# A nanobody against a bacterial inorganic pyrophosphatase

The target was the inorganic pyrophosphatase of *Xanthomonas axonopodis* pv. *citri*, an enzyme that hydrolyses pyrophosphate to phosphate. The site combined loops rich in aspartate and glycine with neighbouring strands and a helix bearing both acidic and basic side chains.

Target sequence: MGLELVTSGKNLPEEINVVIEIPKDSEPVKYEVDKASGAIFVDRILSTPMRYPCNYGYVPNTLCGDGDPADVLVVLPLPLVPGSVVRCRPVGVLRMSDEAGSDEKILAVPIEKIFSGYAHIEDINQVSSHWMERIGHFFEHYKDLEKGKWVKLDGWGGAAEAKRILTESVERYNSDAP

Starting binder, a 120-residue nanobody: DVQLVESGGGLVQAGGSLRLSCAASGFTIRRWNTYWGRQAPGKGREWVSDITAGDGTTYYASSVKGRFTISRDNAKNTLYLQMNNLKPEDTALYYCVKPLRRREGPEYVWGQGTQVTVSS

The two are predicted to dock like this:
């Protein structure tokens, strides 16, 4: 009994459950949760020595237009263990494209009960530009040593856009569920 | 079953135009990202363009940006690629793609493709 029972959250899109796959500042290993087994698989070792600047994971029971669950970057000054679940509030979205097409990363902060230090953040304009620049730099460059791979940043959207994406992803999941 | 059927390919002179169509069945095209890809002889598959679910934001590979336009007709459940100012290097088999639930089996459904040949 574990990850298969974790829902997207009780108050979407205002509050979401994020299953952490990759800890902030961890070694360059791309972990992914295998939905069928609930185990955390090593997807690959990153070709660059770059480390994820945020805790990274997904929202269960969501399905974005690209066929993945909604991906989330959780801003927190501490790493979270893979497989942990953190309750978060969406505050923005990073839009990008790569050699396989368009992609989106939700930016979120933990709910106040978990970390009061970000309770004041409600929208992207309240997130430090230093953090946004570090996140953007990571995604733009982490594939630089892989031939034929690239990332182009398309900009940041705000909390309203992030919440709309999450709402649509739940609706898509429910209407496309087997 | 999900099916994607491309049409509209052919032989065209450099500088010319073609409009490709991809008739989708088994799913609602507006609810998914859908893509155009191509494969030139002896080359790997290349992403060309996509249009996002819902709002329909469009994205293009640098090699085609400004020349190609992706669109869809939700009433006809059909994806289009308008290709203008075609170049010999655009010669390829063009196919449309719909993602499946990734991490749960095959990641994509592919169409059979339609051949585009651009002569000088």

Numbering is sequential along each chain. All structures and outcomes are model predictions, untested by experiment. Each step mutated the baseline, the best design up to that point.

## The acidic loops and the CDR2 flank

The first step, N33D + P99R, was expected to leave the complex about as stable as before. In CDR1, D33 kept the backbone hydrogen bond to target G65 and added a bond to the backbone of target D66. In CDR3, R99 still lay against target D66 and also reached the backbone of target A100. The added bonds brought no evident benefit, and the baseline stood.

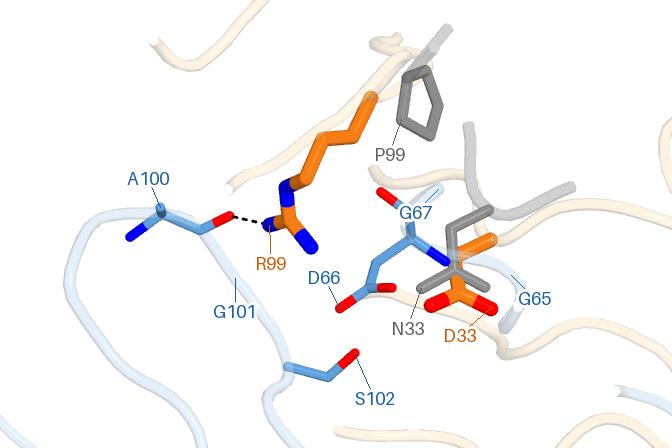
N33D + P99R near target G65, D66 and A100, with old side chains gray, new ones orange and target residues blue. These views use one predicted model apiece and draw its polar contacts as dashes; a bond that most other predictions lack is treated as absent in the text.

What D55E did to predicted binding was improve it. The CDR2 aspartate had only grazed R164 on the target helix, whereas glutamate formed a salt bridge with it. The extra methylene probably brought the same charge within reach of its partner. E55 was carried forward.

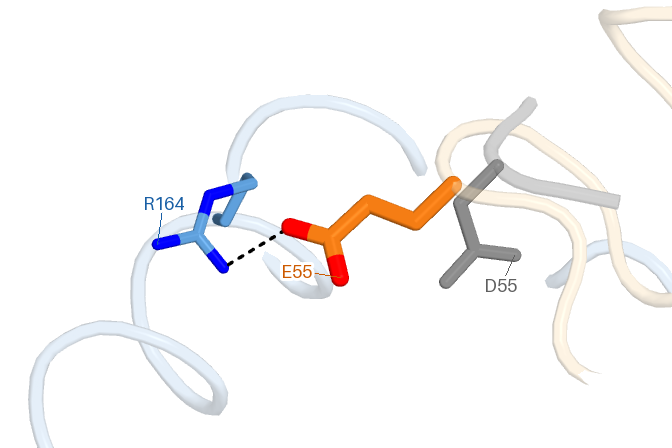
D55E beside target R164.

Y59K was compared with this new baseline, and its modelled binding was judged worse. The tyrosine had rested on target S102 and D154. Lysine formed a salt bridge with D154 and hydrogen bonds to target S97, S102 and the M96 backbone. These polar links, which compete with water, may not have repaid the loss of a broad, rigid ring. Y59 stayed.

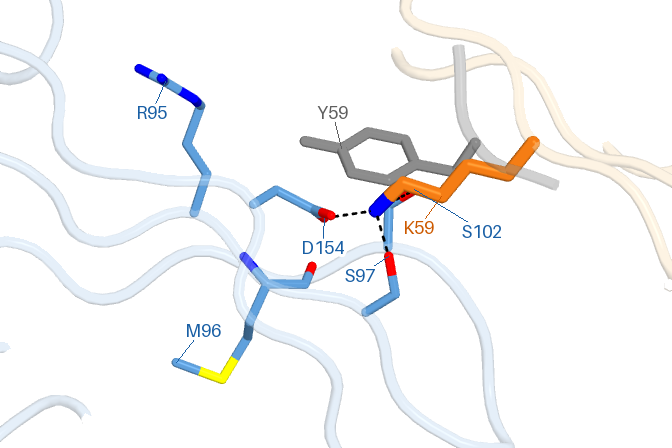
Y59K among target M96, S97, S102 and D154.

For P99R alone, predicted affinity was essentially unaltered. Arginine again kept the contact with target D66 and bonded to the backbone of target A100, while binder W47 lost its contact with that alanine. Gains and losses may have cancelled, and the mutation was not kept.

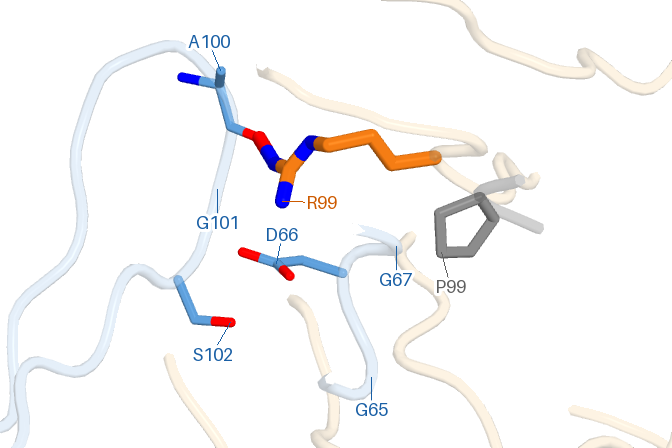
P99R near target D66 and A100.

The next step made N33E + Y59Q, and the computed outcome was a steep decline in binding. N33 had lain against target G65 and D66, and Y59 against target S102 and D154. The variant could not be placed reliably, so no new contacts explained the result. A longer acid near D66 and the missing ring were both plausible causes. The pair was dropped.

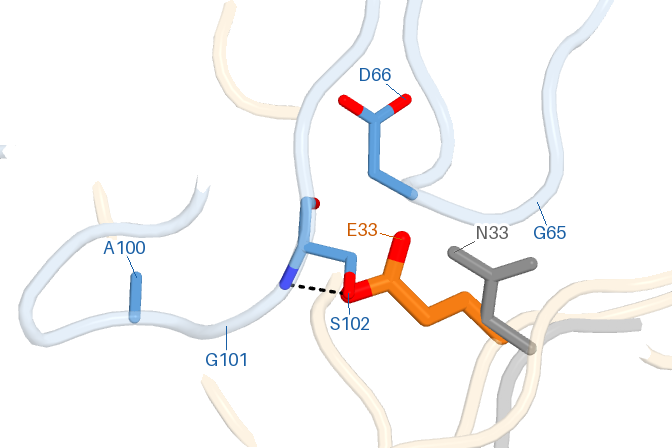
N33E with target G65, D66 and S102.

N33W was expected to weaken the complex greatly. It too lacked a dependable pose, this time through a single mutation. Because the main chain at position 33 had bonded directly to that of target G65, there was probably too little room for an indole. The baseline was retained.

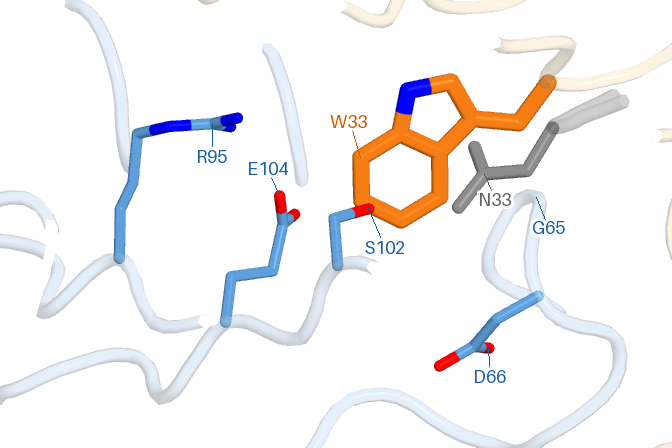
N33W with target G65, D66, R95 and S102.

## Packing around target G65 and D66

The effect of A53G + P99I on predicted binding was an improvement. Binder position 53 remained at the fringe of target E168 and R172, while isoleucine took over proline's contact with target D66. Elsewhere, binder W32 settled against target G65, and binder R31 gained a salt bridge to target D176. Both mutations allowed more backbone freedom and may have helped the loops seat, but their contributions could not be separated. Both entered the baseline.

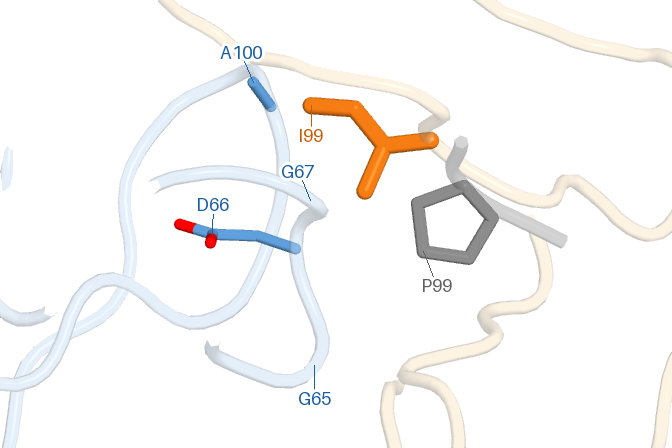
P99I beside target G65, D66, G67 and A100.

N33T + L100M was set against that baseline, and its modelled binding was judged better. The compact threonine preserved both the backbone bond and the packing with target G65. Methionine, like leucine, only brushed target D66 and G67. These unchanged contacts did not explain the gain, although binder W47 picked up contacts with target A100 and G101, and binder D50 a hydrogen bond to target S102. Both mutations were kept.

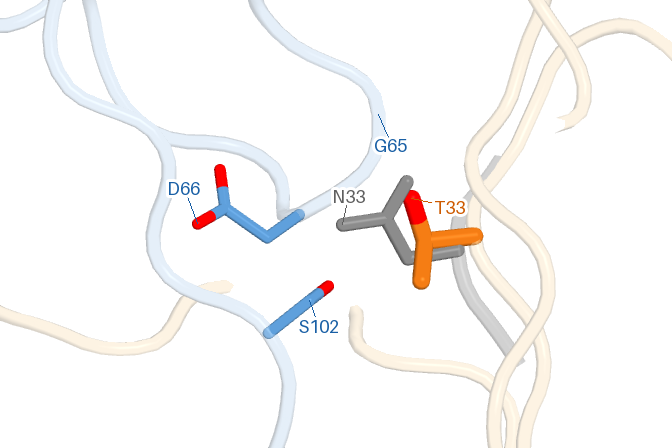
N33T beside target G65, D66 and S102.

## The target helix

For R31L + G54R, predicted affinity was severely compromised. R31 had bonded through its backbone to target R172 and paired with target D176, while G54 had sat at the edge of target E168 and R172. No trustworthy pose emerged. An arginine in place of glycine might have crowded the helix or strained CDR2, but it was not tested alone. Neither mutation was kept.

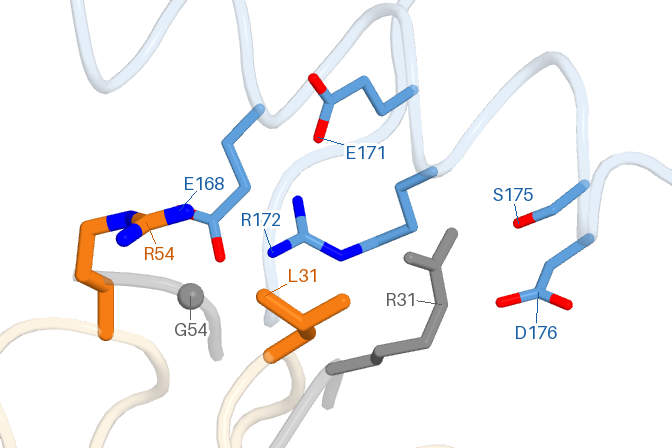
R31L + G54R along target E168, R172 and D176.

Another step introduced R31L + I99R, and the computed outcome was a decline in binding. L31 kept the backbone bond to target R172 but lost the salt bridge. R99 exchanged packing on target D66 for a hydrogen bond to the target A100 backbone. Arginine had earlier only matched proline, so giving up isoleucine may have contributed, though L31 could also have been responsible. The baseline stood.

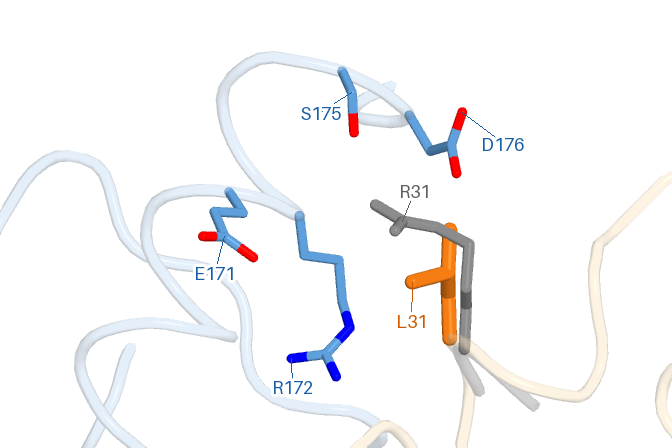
R31L facing target E171, R172, S175 and D176.

## The target S102 loop and its acidic surroundings

D50N + Y59H was expected to weaken the complex sharply. Binder D50 had hydrogen-bonded to both the backbone and side chain of target S102. Y59 by now spread across target R95, M96, S102, E104 and D154, with a hydrogen bond to the glutamate. The variant's placement was uncertain, so altered hydrogen bonding at 50 and a smaller ring at 59 remained only possible explanations. The pair was discarded.

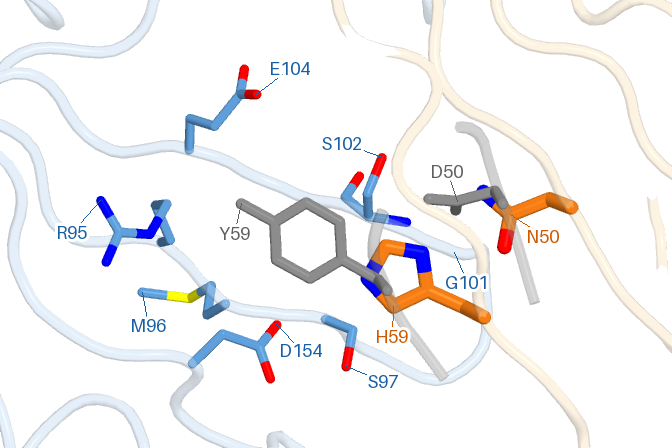
D50N + Y59H among target R95, M96, S102, E104 and D154.

What R102D + E104Q did to predicted binding was reduce it. Binder R102 had formed salt bridges with target D66 and D98. Binder E104 had paired with target K35, despite lying near target E32 and D34. Neither replacement held a lasting contact, and binder R103 lost its bridge to target D71. Reversing a positive charge over so acidic a surface was the likelier cause, though it was not isolated. The original residues stayed.

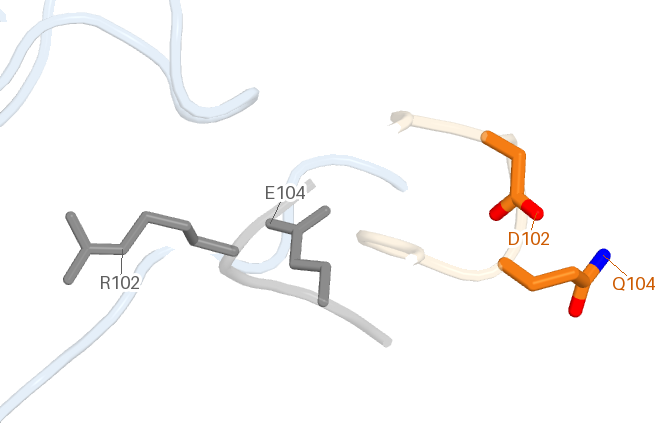
R102D + E104Q, with the old binder laid onto the new pose and no target residue close enough to draw.

## CDR1 and CDR2 along the helix

R31I + T52S was weighed against the baseline, and its modelled binding was judged far worse. Isoleucine kept the backbone bond to target R172 and leaned on that residue, but lost the bridge to target D176. Serine lost threonine's faint contacts with target S102 and E104. Binder T28 and W32 engaged target P178, while Y59 left target R95 and M96, suggesting an unfavourable shift of the whole binder. The pair was set aside.

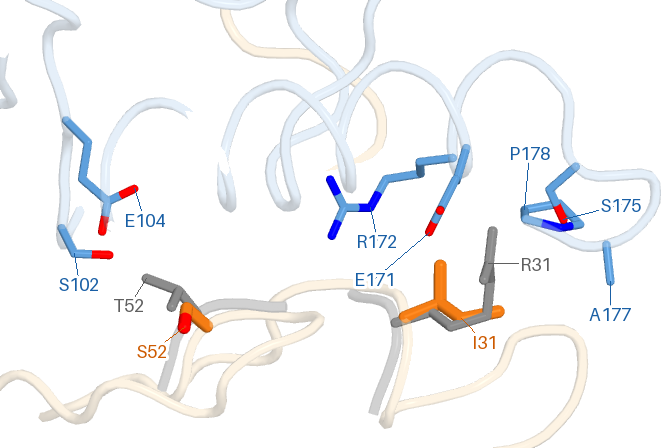
R31I + T52S with target S102, E104, R172 and P178.

For E55Q + T57E, predicted affinity fell steeply, and no reliable pose was found. Glutamine removed the charge that had paired with target R164. Glutamate added an acid where T57 had skirted target R95, E104 and E161. Lost attraction and new repulsion could both have contributed, and the baseline was unchanged.

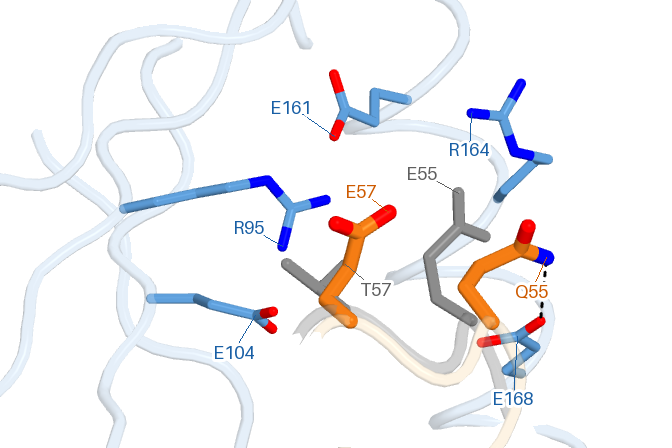
E55Q + T57E near target R95, E104, E161 and R164.

R31D was then made alone, and the computed outcome was no appreciable change in binding. Aspartate gave up the salt bridge to target D176 but preserved the backbone bond to target R172. The bridge therefore seemed dispensable, or was offset by a new one between binder R103 and target E21. Its loss alone was unlikely to explain the declines in pairs containing R31L or R31I. R31 was retained.

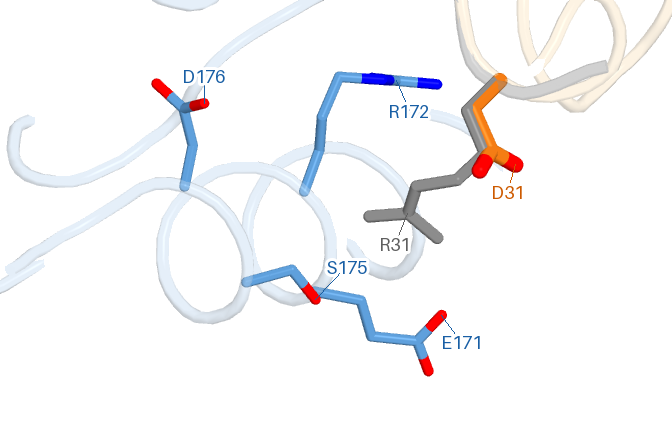
R31D facing target E171, R172, S175 and D176.

## The interface as a whole

The best design carried N33T + A53G + D55E + P99I + L100M. It was predicted to bind far better than the starting nanobody, with a confidently modelled interface.

Final sequence: DVQLVESGGGLVQAGGSLRLSCAASGFTIRRWTTYWGRQAPGKGREWVSDITGGEGTTYYASSVKGRFTISRDNAKNTLYLQMNNLKPEDTALYYCVKIMRRREGPEYVWGQGTQVTVSS

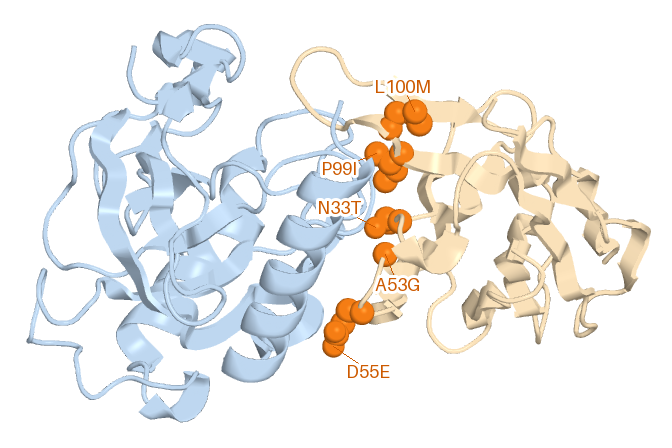
The final complex, with the target pale blue, the binder pale orange and side chains that differ from the start as orange spheres.

In CDR2, the predictions favoured glutamate at binder position 55, long enough to reach target R164; this was the only gain traced to a single mutation. They preferred tyrosine at 59 to lysine, despite lysine's added polar bonds. The best design also kept D50 bonded to target S102 and framework W47 against target A100, G101 and W150, although neither was varied alone.

Over the acidic loops, the favoured arrangement had W32 and a compact residue at 33 against target G65, isoleucine at 99 against target D66, and arginines at 102 and 103 among the target's aspartates, with binder E104 paired to target K35. Support for T33, G53, I99 and M100 came only from paired mutations. Position 31 accepted either arginine or aspartate, both keeping its backbone bond.

The predictions argued most directly against great bulk at 33 and lysine at 59. Paired mutations gave more tentative warnings against glutamate at 33 or 57, aliphatic residues at 31, arginine at 54, other replacements of Y59, and removing or reversing the charges at binder positions 50, 55, 102 and 104.